# Editing a minibinder against a bacterial deaminase-reductase domain

The target is a Bacillota protein containing a bacterial bifunctional deaminase-reductase C-terminal domain. Its binding site combines helices, strands and loops, and the binder is a 73-residue, four-helix miniprotein.

Target sequence: MIVRKVILYITMSLDGYITDQHGRIDWLHGDNPTDEKTESYHHLLKHVDSVIMSEKAFRMIGKKVNQYWIHQGLKIYVLSSLTQLSSDHVIVTSEDICSLVQKIKQESGKDIWICGGQQLITPLIQANMIDEYHISMIPTLIGKGTRLFEDFDQETRLSLIKTYVYNGIVDIEYKKKIY

Starting binder: MSDDDFDEDLEELEDLFEQISDEEFEEMMSSGGGLFFILLLILLDILDSPNYTEEVRRNVLQYMKDFLRRFRR

Folding the sequences together gives this model.
């Protein structure tokens, strides 16, 4: 039996912020303009067949982007009570995200992308349900701002899978440790 | 939660995304822009969060709009 993995893709500053204290993200770049491709999106296209997102994220990116992802082979799960958002390959559910992930893992398929921020990922981290952390670390210290990771009751230990380096940015793949 | 303000912002962002070709979107996701798009979806979840200020929300939204407009030239 192939175990489907729950994968988180993250971009953050070296000191762990996703925006500064004013909501600016103009620090989100490497040393120089480059044609180099990110490994995170290539990994996503190759390994993932399911994405879980919030209602607001789903609505914001609109029909065109969602249809593009469906064409790439993704099934979209939207956490919402608005059942009118459902369509072919778009599944709307009001389940909590941990229950949804467990349900998806009972079906055969490829890996699952958690596409969202703190409110989506915190329950999964607290339940130890994130299998892989794919991080793009931008070479900037911001000092203050909005963090993706904070206020967990226990540590989560990770093991390094591999790294990629481009344009001063380090892409890191971690997996959770199994005891 | 400011539903009317959020709905107006969603409509404007949706219009901007609709103007991006599949080829432009792939370039955005796979190059330096790809870093931004993955972070963009995370930032959208932040906008749902009670932990942000109106200043943060406005600046994030403005950055996203300006970024998408650059692909339109």
């Amino acid at each position: 039996m192939i175990v489907r993995k729950v994968i988180l893709y993250i971009t953050m500053s070296l000191d762990g912020y996703i925006t500064d204290q004013h909501g600016r993200i103009d620090w989100l770049h490497g040393d120089n303009p480059t044609d180099e491709k990110t490994e995170s999106y290539h990994h996503l296209l190759k390994h993932v067949d399911s994405v879980i997102m919030s209602e607001k994220a789903f609505r914001m990116i609109g029909k065109k982007v969602n249809q593009y992802w469906i064409h790439q082979g993704l099934k979209i799960y939207v956490l919402s009570s608005l059942t009118q958002l459902s369509s072919d390959h778009v599944i709307v559910t009001s389940e909590d995200i941990c229950s949804l992930v467990q349900k998806i893992k009972q079906e055969s398929g490829k890996d699952i992308w958690i596409c969202g921020g703190q409110q989506l990922i915190t329950p999964l981290i607290q339940a130890n349900m994130i299998d892989e952390y794919h991080i793009s670390m931008i070479p900037t210290l911001i000092g203050k701002g909005t963090r993706l990771f904070e206020d967990f009751d226990q540590e989560t230990r990770l093991s390094l899978i591999k790294t990629y380096v481009y344009n001063g940015i380090v892409d890191i793949e971690y997996k959770k440790k199994i005891y | 939660m400011s539903d009317d303000d959020f709905d107006e912002d969603l409509e404007e962002l949706e219009d901007l995304f609709e103007q991006i070709s599949d080829e432009e979107f792939e370039e955005m996701m796979s190059s330096g822009g790809g870093l931004f798009f993955i972070l963009l979806l995370i930032l959208l979840d932040i906008l749902d969060s009670p932990n942000y200020t109106e200043e943060v929300r406005r600046n994030v939204l403005q950055y996203m709009k300006d970024f998408l407009r650059r692909f339109r030239r």

All structures and outcomes here are computed predictions, and none has been measured. Each variant is made from, and compared with, the best design so far, called the template. Edits always refer to binder residues.

## Variant 1

Q: What does F36R do in helix 3?

A: F36R is predicted to be advantageous. Arginine keeps phenylalanine's packing against target I25 and L28 and adds a hydrogen bond to the L28 backbone. This loop probably suits a long side chain with a polar tip. The variant becomes the template.

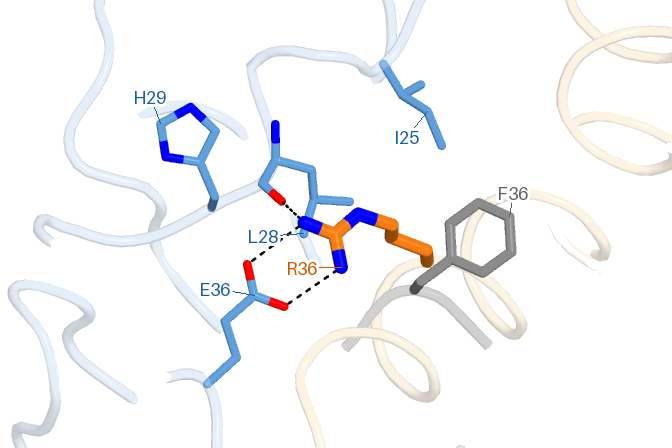
F36R beside target I25, L28, H29 and E36, with the old side chain gray, the new one orange and target residues blue. Here and below, any dashes link polar atoms that lie close in one sampled model; the text counts only contacts that most of the models share.

## Variant 2

Q: How does F37S/L41M/E55L fare?

A: The predicted effect is strongly negative. Serine loses phenylalanine's contact with target W69. Methionine reaches W69 and keeps target C115 but gives up M60 and I61, while leucine cannot make glutamate's hydrogen bond to target H22. Thinner hydrophobic packing is a plausible cause, though no edit is isolated.

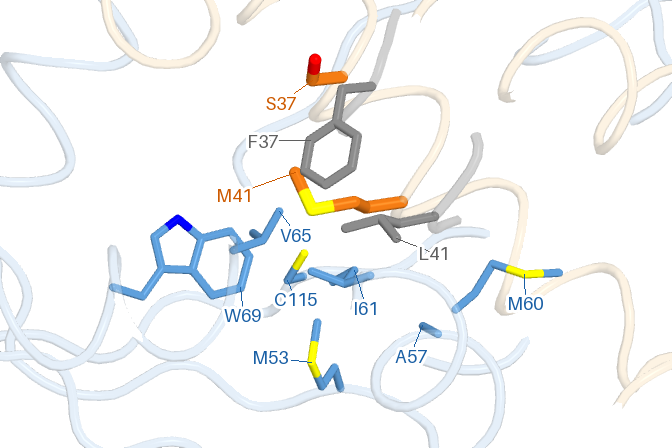
L41M and F37S with target M60, I61, W69 and C115.

## Variant 3

Q: What happens with F6D/L10V in helix 1?

A: The pair is predicted to be tolerated, but with no gain it is not kept. Aspartate loses the ring's packing on target K56, while valine still meets target M60 and also touches R59. The ring at position 6 appears dispensable.

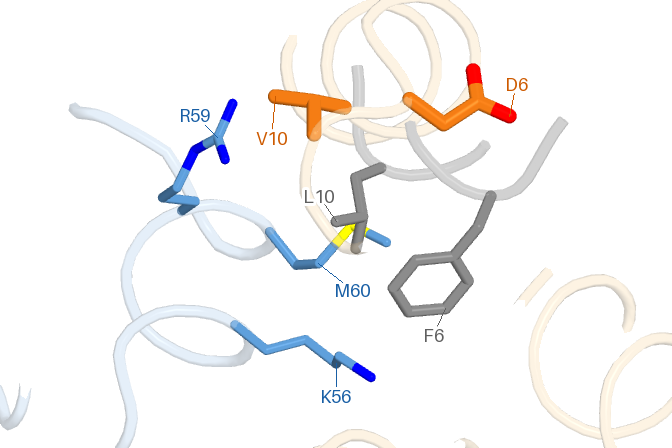
L10V and F6D near target K56, R59 and M60.

## Variant 4

Q: What about D7Q?

A: Its predicted effect is neutral, and the template stands. Uncharged glutamine loses aspartate's salt bridge to target R59, suggesting that this ion pair contributes little.

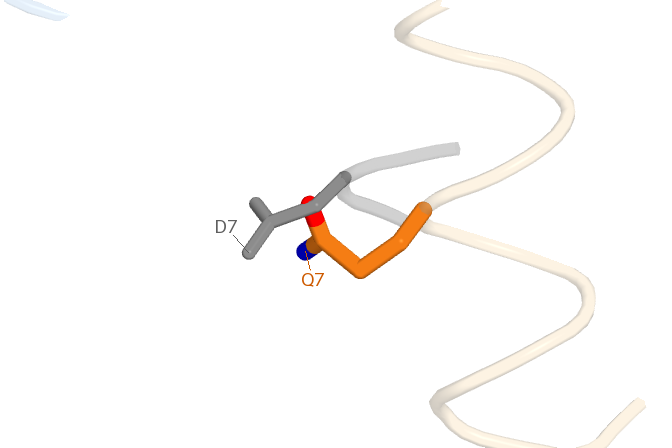
D7Q, with the old binder laid onto the new pose and no target residue close enough to draw.

## Variant 5

Q: What comes of M29V/L35R/L47V?

A: The combination is predicted to be advantageous. Valine at 29 keeps methionine's packing on target Y41. At 35, leucine's contacts with target L28 and S136 give way to arginine packing on target T11 and hydrogen bonding to Y166. Position 47 has no lasting contact either way. The new polar contact may help, but credit belongs to the set, and all three edits enter the template.

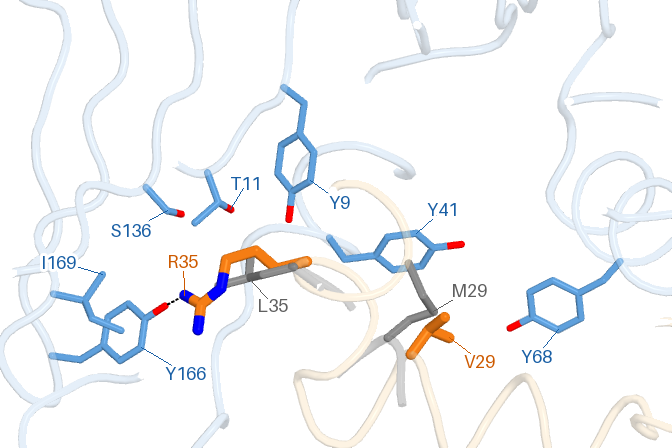
L35R and M29V with target T11, Y41, S136 and Y166.

## Variant 6

Q: How does I20E/F37V/Y63H compare?

A: It is predicted to be severely damaging. Residue 20 gains a backbone hydrogen bond to target K64, but valine at 37 loses target W69. Histidine still packs on target R24 and I25, trading tyrosine's hydrogen bond to target D26 for one to the G23 backbone. Shrinking F37 may again be costly, although the other edits could contribute.

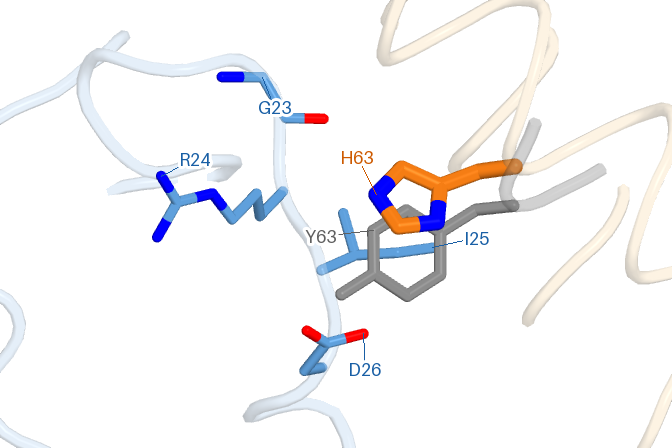
Y63H beside target G23, R24, I25 and D26.

## Variant 7

Q: What follows from E26D/R35L/L44D?

A: A large negative effect is predicted, and the binder shifts position. Residue 26 keeps its hydrogen bond to target Y68, but leucine at 35 loses target T11 and Y166. Aspartate at 44 hydrogen bonds to target S54 instead of packing on M60. Placing a charge beside this hydrophobic patch is a likely liability.

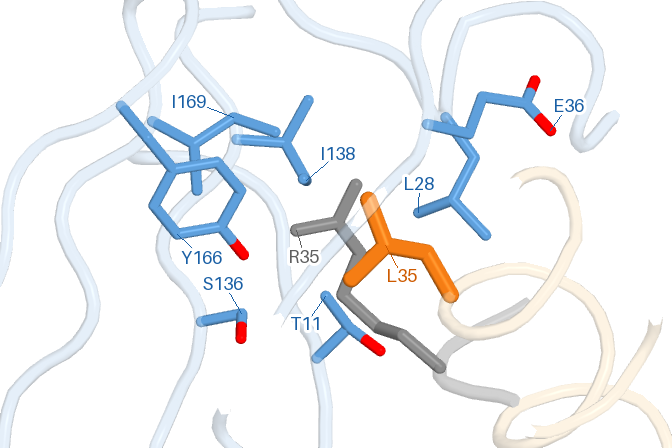
R35L with target T11, L28, S136 and Y166.

## Variant 8

Q: What does I38M/E55N change?

A: These edits are predicted to be tolerated and are not adopted. Methionine retains isoleucine's packing on target Y9, Y41 and W113, though not W69. Asparagine only grazes target H22, so glutamate's hydrogen bond there seems optional.

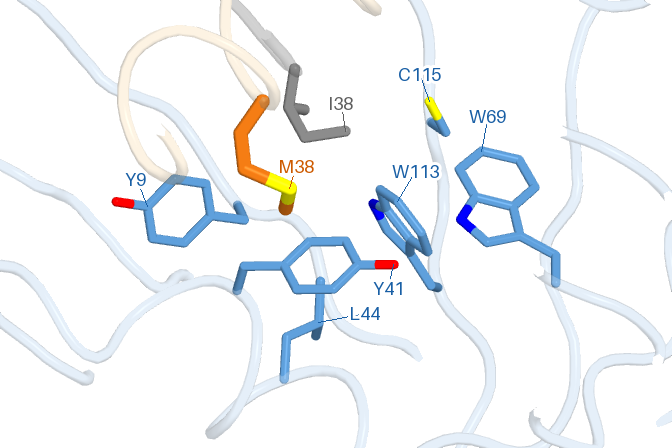
I38M among target Y9, Y41, W69 and W113.

## Variant 9

Q: How does S30K/D48G turn out?

A: The predicted effect is negative. Serine was scarcely touching target H42, and lysine finds no steady partner. Glycine removes aspartate's packing and salt bridge with target K56. That loss, or glycine's tendency to loosen a helix, could account for the result.

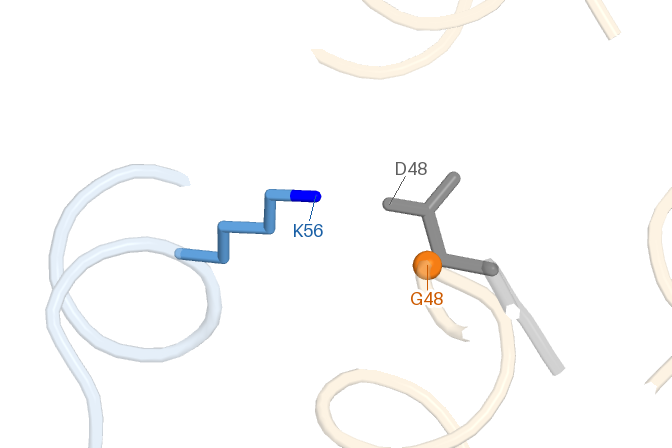
D48G opposite target K56.

## Variant 10

Q: What is the effect of D22Q/Y63R?

A: The pair is predicted to be damaging. Residue 22 only brushes target K64 and Y68, before and after. Arginine keeps target I25 and forms a salt bridge with D26, but loses tyrosine's packing on R24. A ring may fit this loop better, and target R24 could repel another positive charge.

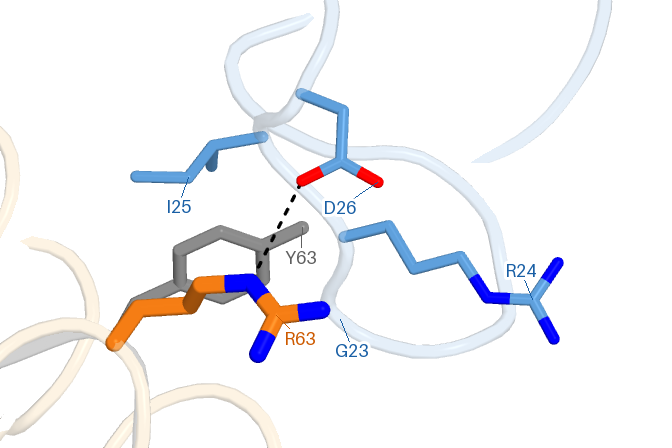
Y63R beside target G23, R24, I25 and D26.

## Variant 11

Q: Where does V29A/F37Y/N59V lead?

A: The predicted effect is sharply negative. Residue 29 moves from target Y41 to Y68, and residue 37 from target W69 to V65. Valine at 59 packs on target G23 and R24 but loses asparagine's hydrogen bond to the H22 backbone. Tyrosine preserves the ring at 37, so lost bulk there cannot explain this outcome; its hydroxyl or the other edits might.

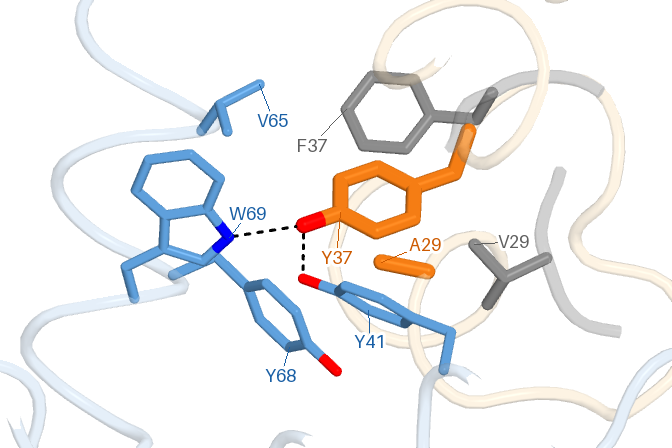
F37Y and V29A with target Y41, V65, Y68 and W69, the old binder laid onto the new pose.

## Variant 12

Q: What does V29L do alone?

A: V29L is predicted to be tolerated, and the template keeps valine. Leucine packs on target Y68 instead of Y41, so either tyrosine seems an adequate partner. Binder F37 also loses target W69, suggesting that this particular contact is not essential.

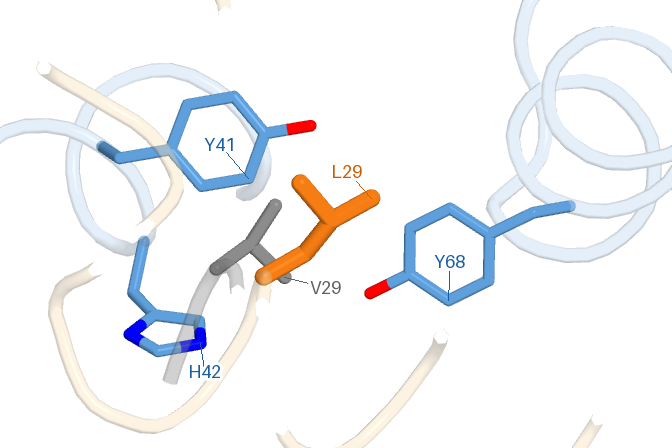
V29L near target Y41, H42 and Y68.

## Variant 13

Q: How does E18I/N59G perform?

A: It is predicted to be damaging. Both residues tried at 18 make only glancing contact near target K64. Glycine at 59 gives up the hydrogen bond to the target H22 backbone and the packing on G23. Like variant 11, this hints that asparagine helps hold the loop.

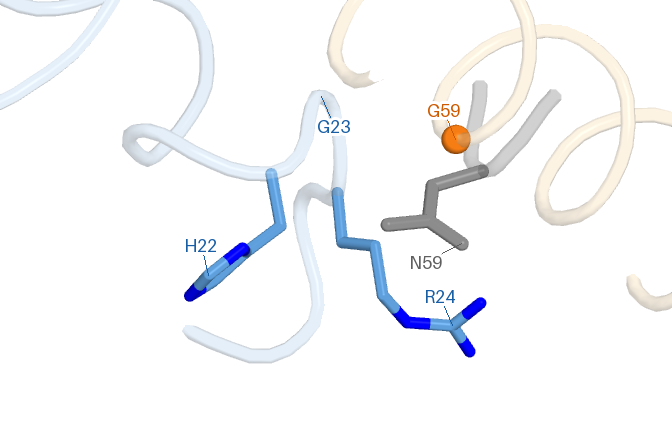
N59G beside target H22, G23 and R24.

## Variant 14

Q: What happens with F17W?

A: Its predicted effect is negative. Tryptophan keeps target I61 and V65 and hydrogen bonds to the backbone at M60 and I61, but loses phenylalanine's packing on M60. The smaller, wholly nonpolar ring probably fits this patch better.

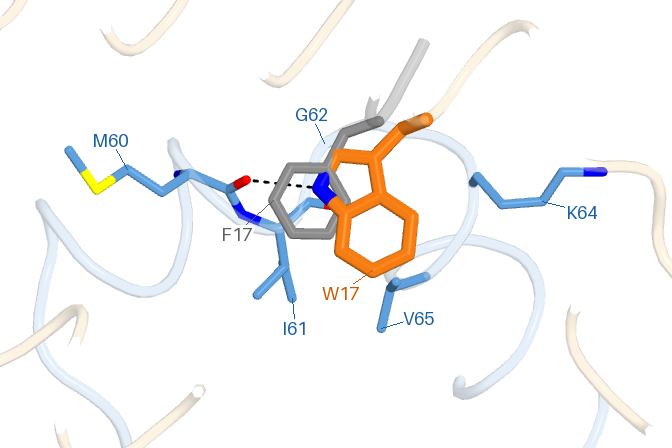
F17W with target M60, I61, K64 and V65.

## Variant 15

Q: What does V56L do in helix 4?

A: V56L is predicted to be damaging. Valine packs on target H22 and G23, whereas leucine meets only G23. The longer side chain may sit awkwardly against this loop.

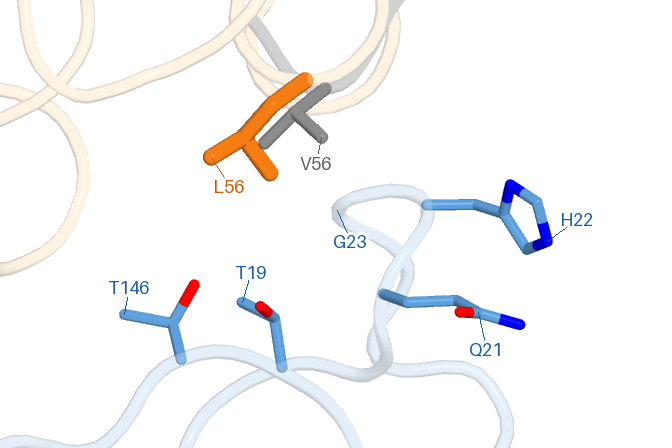
V56L near target Q21, H22, G23 and T146.

## Variant 16

Q: What comes of L41F/L44F?

A: The predicted effect is positive. At 41, leucine touched target A57 and I61; phenylalanine keeps I61 and reaches M53, W69, W113 and C115. At 44, the ring keeps target M60 and adds K56 and A57. Together the rings appear to fill a largely hydrophobic pocket more completely, and both join the template.

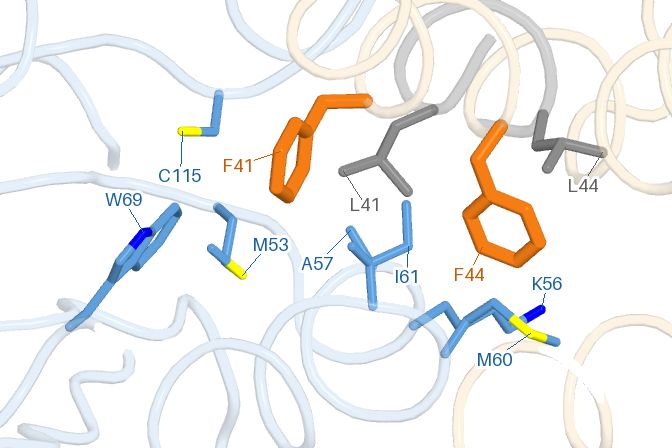
L41F and L44F among target M53, K56, A57, M60, I61, W69 and C115.

## Variant 17

Q: How does E14N/L40E/D48S fare?

A: It is predicted to be highly damaging, and the binder shifts. Asparagine loses glutamate's packing on target M60. Residue 40, formerly grazing target I61, now puts a charged side chain against target I25. Serine still touches target K56 but cannot form a salt bridge. Both the misplaced charge and the lost ion pair are plausible causes.

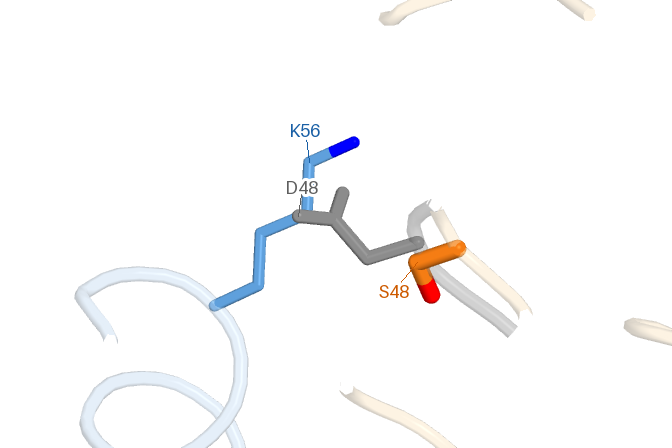
D48S opposite target K56.

## Variant 18

Q: What does V56L do in the template carrying F41 and F44?

A: Here the predicted effect is strongly negative. Leucine packs on target H22 and G23 just as valine did, so local contacts do not explain it. The binder does shift, with its E14 leaving target M60 and its D22 leaving target Y68. Extra bulk at 56 may disturb how the whole binder sits.

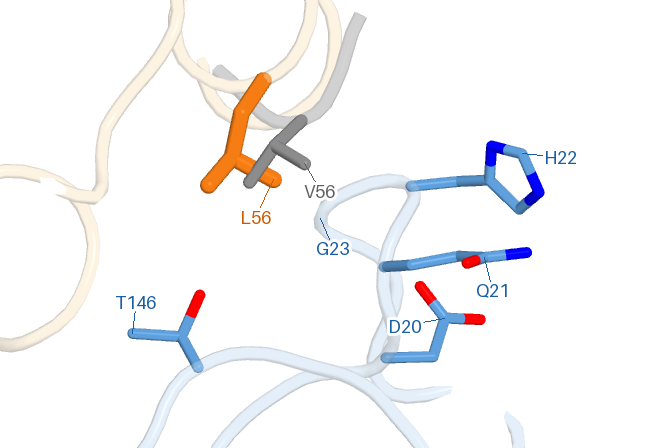
V56L near target D20, Q21, H22, G23 and T146.

## What this target wants from a binder

The best design is variant 16, carrying M29V/L35R/F36R/L41F/L44F/L47V. It is predicted to be far better than the start, with a confidently modelled interface.

Final binder: MSDDDFDEDLEELEDLFEQISDEEFEEMVSSGGGRRFILLFILFDIVDSPNYTEEVRRNVLQYMKDFLRRFRR

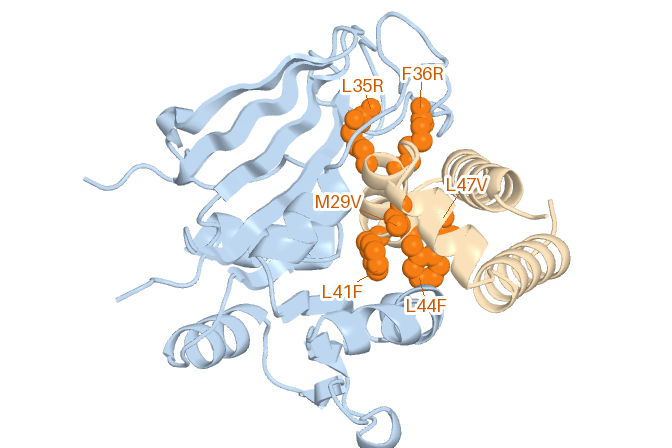
The final complex, with the target pale blue, the binder pale orange and side chains that differ from the start as orange spheres.

The predictions favor a hydrophobic core centred on binder helix 3. Phenylalanines at 41 and 44, tested only together, cover target M53, A57, M60, I61, W69 and W113. Binder F17 does better than tryptophan against target M60 and I61. Binder F37 also looks worth keeping, although every replacement came with other edits.

Around that core, the predictions favor arginine at 36 for the target L28 backbone and, less certainly, arginine at 35 near target T11 and aspartate at 48 opposite target K56. Along the target loop from H22 to I25, they favor compact valine at binder position 56, and probably asparagine at 59 and tyrosine at 63.

Binder positions 6, 7, 10, 29, 38 and 55 accept some substitutions. The predictions argue against leucine at 56 and tryptophan at 17 and, more tentatively, against acidic residues at 40 or 44 and glycine at 48 or 59.